A phenylalanine on a loop, flanked by other aromatic and aliphatic side chains, marked one end of the binding site on the B12-binding domain-containing protein from a Marinimicrobia bacterium. Variants of a 92-residue helical minibinder were compared against this target. Every structure and binding outcome here came from computation, not experiment.

Target sequence: MDYLENLHDAVLKGNPTIAVEITERALKEKIDPHILINKYMIRAMDEVGARFERFEYFIPQLLMSAKAMKGAMALIRPLLISEGEEDTSIYAITGTVKGDVHDIGKNLLGALLEGGGFRVVDLGTNVSPEQFIEAVKTHKAKLVCMSALLTTTMPGMKTTIDAFKDAGIRDEVIMLVGGAPVTHHFAKDIGADGYKDNASAGVVLAKELLGIGKK

Starting binder sequence: MTASERKFIALKAEILLAFVFFVLLRLAAKYPKLFEFDENVYGDEGNKYTPEEQAAHEAELAGPMLAFAREIVPHYRLFIRMLAEKEERYRQ

A model of the two together, with the target as the first chain:
């Protein structure tokens, strides 16, 4: 009997507890983790996506299926790393720009990013452009999320984006901006990759990670 | 299975998860009340609603959820196409 088909079903139907239990058993039985990922979990997520395109699945089903897969991946990822494979985790740097000490909206964004499987490095408040750059280089991060909650600190977002350009790494990361005074027009004017249009930012991130559009 | 294919499988899994959570971020920003957690649907014990309660719950959310899904589906299709193009290159 192929109990591993039940892993596919647990991800497809959005049952994190069952997905984790089956993954634990499979890893104890020394089943190749890449088979678990590709044959069962990615195949399930492909069907989730197809149902979403057909309007048979909606956001609640996407969330529960992603939660199930995230739970299984949490068991698999350390095993792949201990066997010498590269860490494929996607790092995100969050912070409130220099001169600004407000932290409220950034914490919700951080929680949502952690839920999505990002490794979040929260730099806190009053973060200089140099601190953002150092964090990106240290973690090889692909995403930077900046907040400003005062109109007087909003120019620090542009300063940080310009510093990334001057350091030659602007094109290696997606830079998102937010905070109560930040508008879509301001975000576009300073050269941010997104504001409230996180689906478009997701497409840009995928292009960067896959190397599409570099040539 | 080659080493390149193994790396892509792990990367594809992480990118799929990330895309779903970018969609959730947009949902929370645009339709915050639809993002509210309902333990009777999303709790660890699964869906606790009776069939009648489930039907009422779905009817209340169906219009806004369909509108949001129509907004997101083109981004999802582009995303899936980009993954397929990259996967083909790993097989060459």

## Trial 1: L17P/L25V/R77M

L17P/L25V/R77M was a predicted loss for binding. In the starting binder's first helix, Leu17 lay against target Ala66, Met69 and Lys70, and Leu25 against target Leu112 and Asn198; binder Arg77, in the third helix, grazed target Glu53. The variant could not be placed reliably. Proline may have disrupted the helix, but its effect was not isolated.

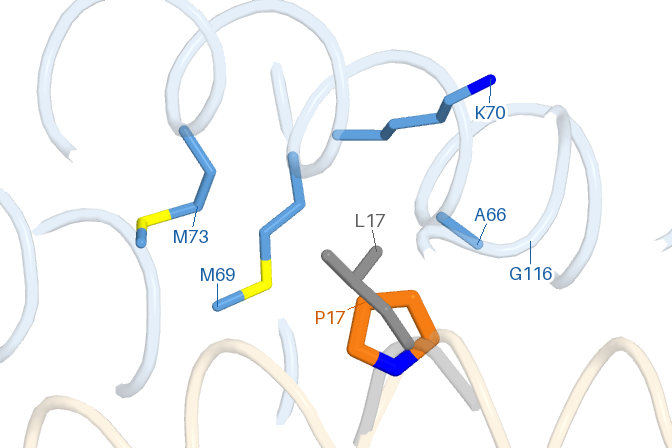
L17P near target Ala66, Met69 and Lys70, with the old side chain gray, the new one orange and target residues blue. Each close-up shows one of several predicted models, with close polar atoms joined by dashes; the text goes by what most predictions agree on, which may be fewer bonds.

## Trial 2: L17S/H75N/Y76Q

L17S/H75N/Y76Q was expected to weaken the complex. Besides Leu17, it replaced two third-helix rings: His75, against target Ala199, and Tyr76, against target Gly49 and Glu53. No dependable pose emerged, perhaps because the smaller polar side chains offered less packing surface.

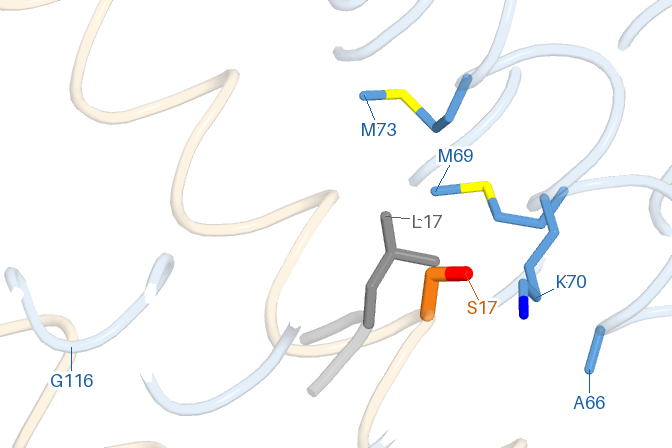
L17S beside target Ala66, Met69 and Lys70.

## Trial 3: R6E/R26E/I72L

With R6E/R26E/I72L, the binder was predicted to bind more loosely. In its first helix, Arg6 had formed a salt bridge with target Asp32 and a hydrogen bond to target His34, while Arg26 hydrogen-bonded to the backbone of target Lys196. Binder Ile72 had touched target Phe52. The charge reversals plausibly spoiled the polar contacts, though the new arrangement was uncertain.

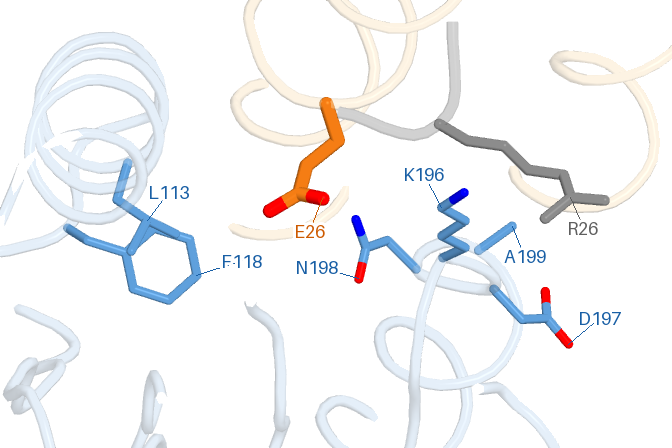
R26E overlaid on the earlier pose, near target Lys196 and Asp197.

## Trial 4: I9L/L16G/A69L

Swapping in I9L/L16G/A69L left a weaker predicted binder. First-helix Ile9 had rested on target Ile37 and Asn38, Leu16 on target Ile42, and third-helix Ala69 among target Phe52, Phe55 and Phe58. With no trustworthy pose, helix loosening by glycine and crowding of the phenylalanines by leucine both remained possible.

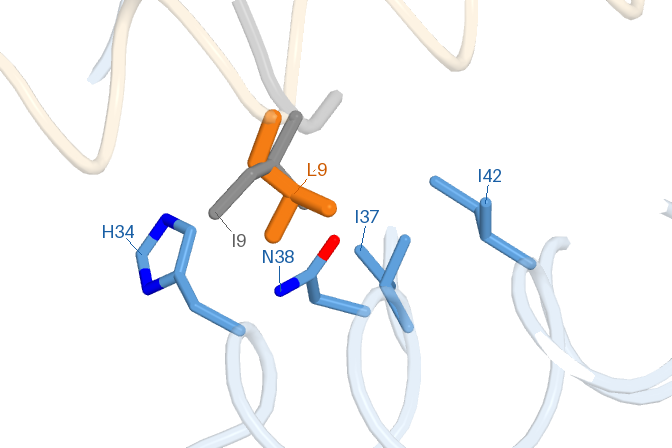
I9L overlaid on the earlier pose, near target Ile37 and Asn38.

## Trial 5: R6T

R6T was computed to reduce affinity. Threonine is short and neutral, so it probably could not replace binder Arg6's links to target Asp32 and His34. Its own contacts were unresolved.

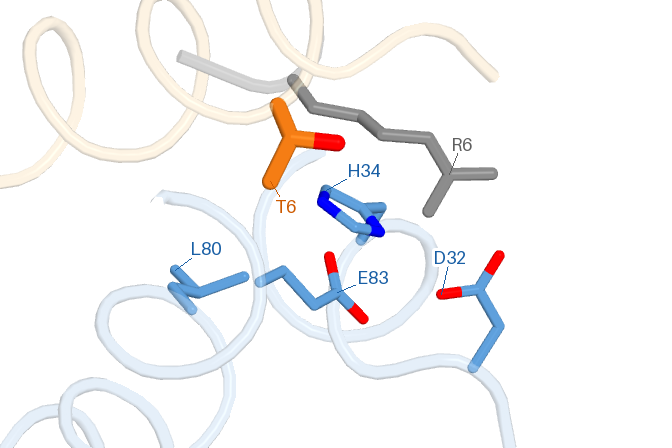
R6T near target Asp32 and His34.

## Trial 6: K12I/I15M/K86W

K12I/I15M/K86W was predicted to underperform the best design so far, still the starting binder. Binder Lys12 had touched target Ile42, Ile15 had met target Leu209 and Leu210, and Lys86 had hydrogen-bonded to the latter's backbone. The variant was more hydrophobic, but without a reliable pose the cause stayed unclear.

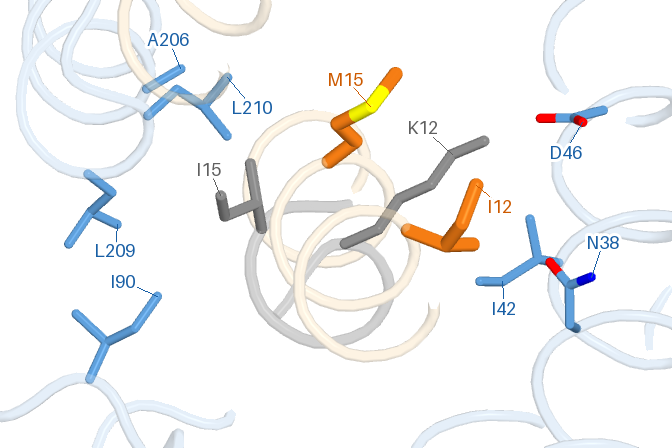
K12I/I15M overlaid on the earlier pose, near target Ile42, Leu209 and Leu210.

## Trial 7: Y76F

Y76F amounted to a loss for modelled binding and left the binder's placement uncertain. It removed only the hydroxyl from the ring lying on target Gly49 and Glu53. No hydrogen bond to the target had been seen there, so the contacts did not explain the result.

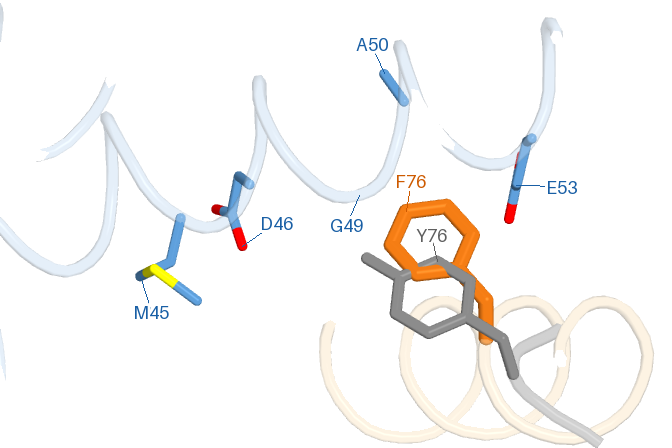
Y76F overlaid on the earlier pose, near target Gly49 and Glu53.

## Trial 8: L25R

L25R was expected to leave the complex about as strong, and was not kept. Binder position 25 exchanged target Leu112 and Asn198 for Gly116, near the like charge of target Lys207. As the pose shifted, the binder gained contacts with target His34, Ala111 and Leu112 but lost some with Phe58, Ile59 and Pro60, changes that may have cancelled.

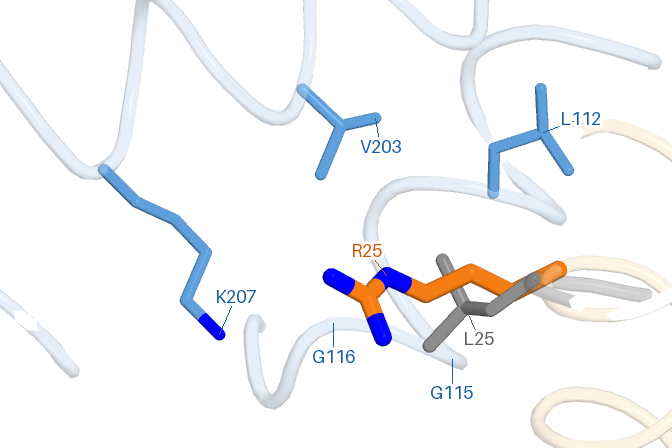
L25R near target Gly116 and Lys207, with the old binder overlaid on the new pose.

## Trial 9: R6H

R6H was predicted to loosen binding. No convincing pose was found. Histidine, shorter than arginine and mostly uncharged, was probably a poor partner for target Asp32.

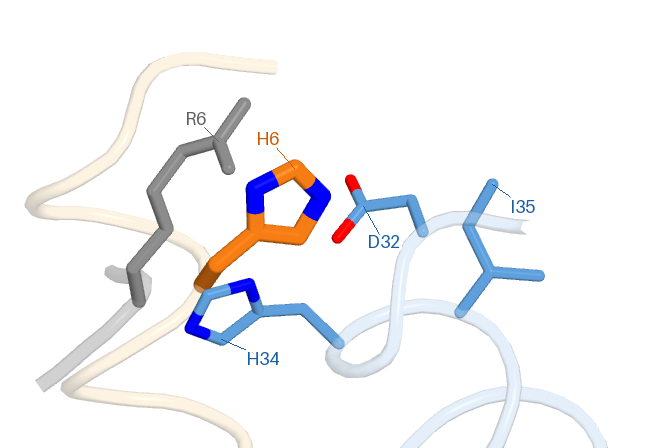
R6H overlaid on the earlier pose, near target Asp32 and His34.

## Trial 10: R6V

Introducing R6V gave a weaker predicted binder, with no settled placement. Valine offers neither charge nor side-chain hydrogen bonds to target Asp32 and His34. Together with threonine and histidine, it suggested that this position benefited from arginine's reach, charge or both.

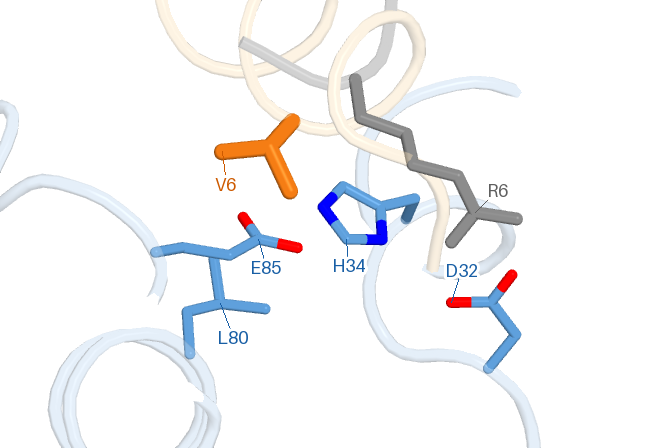
R6V overlaid on the earlier pose, near target Asp32 and His34.

## Trial 11: L66W

L66W was classed as affinity-reducing in the prediction. Leu66, in the binder's third helix, had leaned on target Phe55. Tryptophan may have been too bulky beside that loop, although its position could not be established.

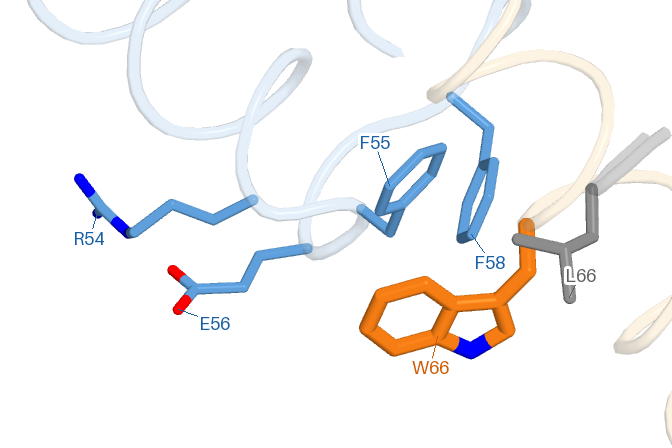
L66W overlaid on the earlier pose, near target Phe55 and Phe58.

## Trial 12: L25H/D44S/R77H

L25H/D44S/R77H fell below the best design so far in computed binding. It replaced binder Leu25, which met target Leu112 and Asn198, the marginally involved Arg77, and loop residue Asp44, which formed a salt bridge with target Lys67. Losing that charge pair may have contributed, but no clear pose supported this reading.

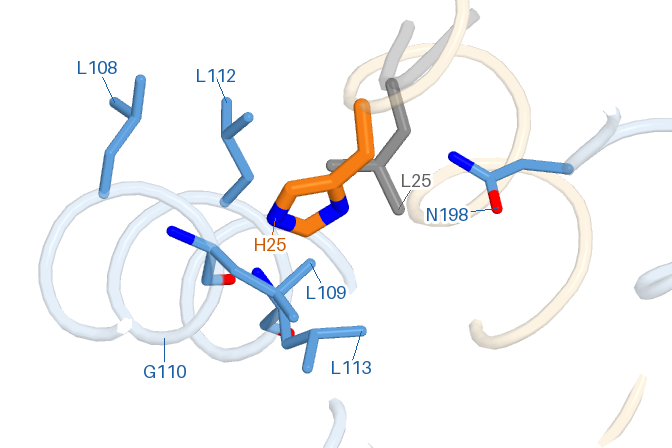
L25H overlaid on the earlier pose, near target Leu112 and Asn198.

## Trial 13: I15L

I15L was a large predicted gain for binding and was carried forward. In the binder's first helix, Ile15 had contacted target Leu209 and Leu210; Leu15 kept Leu210 and exchanged Leu209 for Ile90 and Ala206. Elsewhere, binder Arg77 gained a salt bridge with target Glu53.

Leucine matches isoleucine in size but branches farther from the backbone and favors helices more. The gain therefore probably reflected a better fit to this nonpolar patch, a steadier helix, or both.

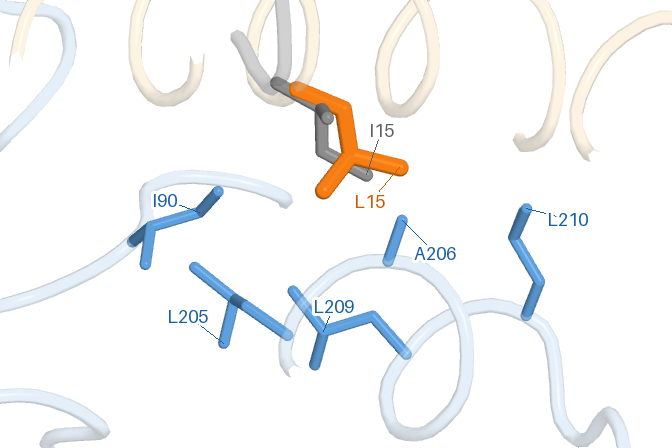
I15L among target Ile90, Ala206, Leu209 and Leu210.

## Trial 14: L16Y/F21A/F22D

L16Y/F21A/F22D was expected to strengthen the complex beyond the I15L design, and all three first-helix substitutions were kept. Whereas binder Leu16 had touched target Ile42, Tyr16 lay against target Met45 and hydrogen-bonded to Asp46.

Binder Phe21 and Phe22 had covered a largely hydrophobic target surface including Leu112, Phe118, Leu143 and Ile174. In the shifted pose, Ala21 met target Leu108 and Asp22 only brushed target Ser200. Binder Val20 gained target Leu63, while binder Leu27 and Phe35 lost contacts. Tyrosine's hydrogen bond may have helped, or removing two bulky rings may have let the helix settle; neither effect was isolated.

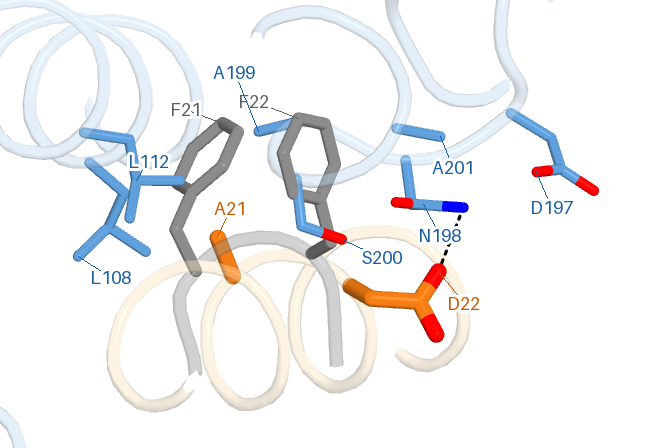
F21A/F22D near target Leu108, Leu112 and Ser200.

## Trial 15: D38L

With D38L added, the binder was predicted to bind more tightly, and the substitution was retained. Asp38, in the binder's second helix, had made no lasting target contact, whereas Leu38 sat against target Ile59 and Pro60. Leucine presumably suited this nonpolar pair better than a carboxylate, which is costly to withdraw from water.

The pose also moved, bringing binder Tyr42 onto target Pro60 and Leu63, and binder Ala13 onto target Met69. Binder Val20 lost target Leu63, and binder Leu25 lost target Asn198.

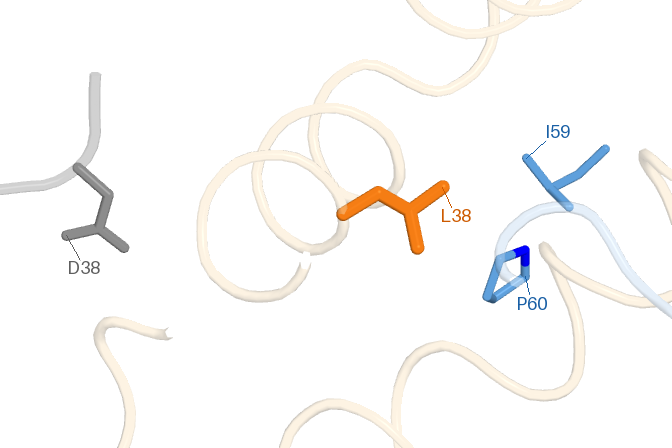
D38L beside target Ile59 and Pro60, with the old binder overlaid on the new pose.

## Trial 16: L11R/K12R/M82L

Swapping in L11R/K12R/M82L left a weaker predicted binder than the best design so far. Binder Arg11 hydrogen-bonded to the backbone of target Glu114 and Gly115, where Leu11 had lacked a steady partner. Binder Arg12 kept target Ile42 and added a salt bridge with Asp46.

However, binder position 82 lost target Lys215, Leu25 lost target Leu112, and the altered pose put binder Glu14 near the like charge of target Glu114. These costs may have outweighed the new polar contacts.

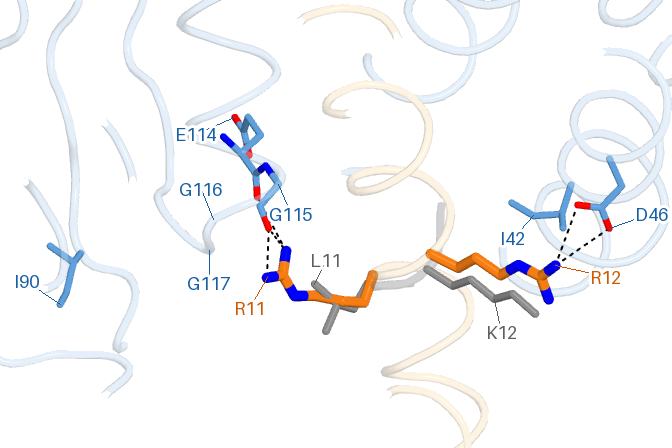
L11R/K12R near target Ile42, Asp46, Glu114 and Gly115.

## Trial 17: F68Y

F68Y was computed to be roughly affinity-neutral and was not kept. Either ring at this third-helix position rested on target Ile59, and the hydroxyl added no hydrogen bond to the target. The pose shifted: binder Ala18 and Ala21 met target Leu112 and Leu108, respectively, while binder Leu25 left Leu112 and binder Glu14 approached target Glu114. These changes apparently balanced.

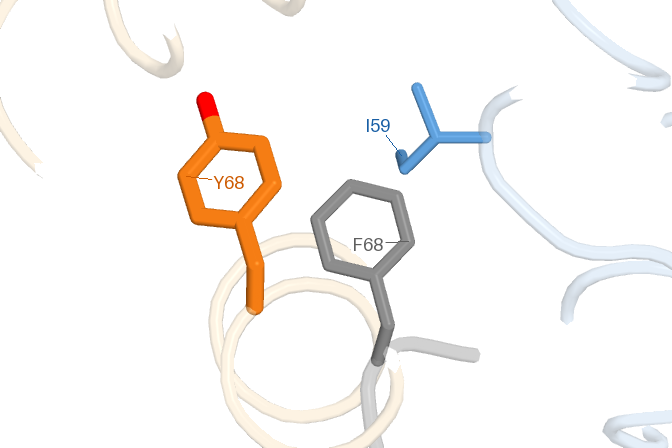
F68Y beside target Ile59.

## The final design

The best design overall came from trial 15 and carried I15L/L16Y/F21A/F22D/D38L. It was predicted to bind far better than the start, with a confidently modelled interface.

Final binder sequence: MTASERKFIALKAELYLAFVADVLLRLAAKYPKLFEFLENVYGDEGNKYTPEEQAAHEAELAGPMLAFAREIVPHYRLFIRMLAEKEERYRQ

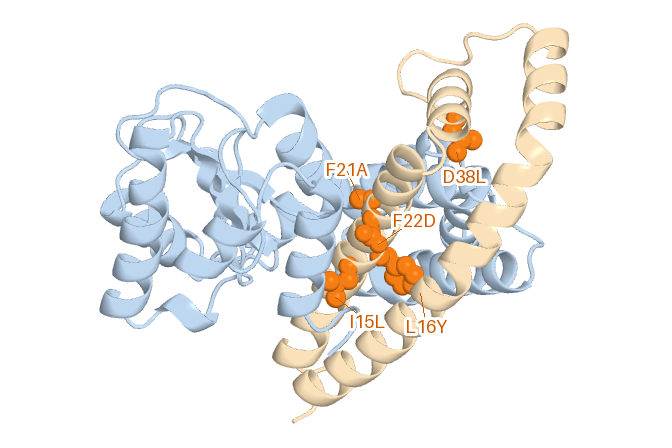
The final complex, with the target pale blue, the binder pale orange and side chains differing from the start as orange spheres.

## What the predictions favored

The predictions favored a mostly nonpolar first helix on the binder: Ile9 against target Ile37, Leu15 against target Ile212, Leu17 against target Ala66 and Met69, and Leu25 against target Leu112 and Val203. Binder Tyr16 combined ring packing with a hydrogen bond to target Asp46, although its benefit was seen only alongside Ala21 and Asp22.

Target Ile59 and Pro60 suited hydrophobic cover from binder Leu38, Tyr42 and Met65, with phenylalanine or tyrosine at position 68. Target Phe52, Phe55 and Phe58 were met by aliphatic binder Leu66, Ala69, Ile72 and Val73. Binder Lys7, Glu14, Asp44 and Arg77 supplied opposite charges for target Glu86, Arg77, Lys67 and Glu53, respectively.

The predictions disfavored tryptophan at binder position 66, phenylalanine at 76, and shorter, neutral replacements for Arg6, even though that arginine finally retained only its packing against target His34. Proline or serine at binder position 17 and glycine at 16 also appeared in weaker predicted binders, but only in combination with other substitutions.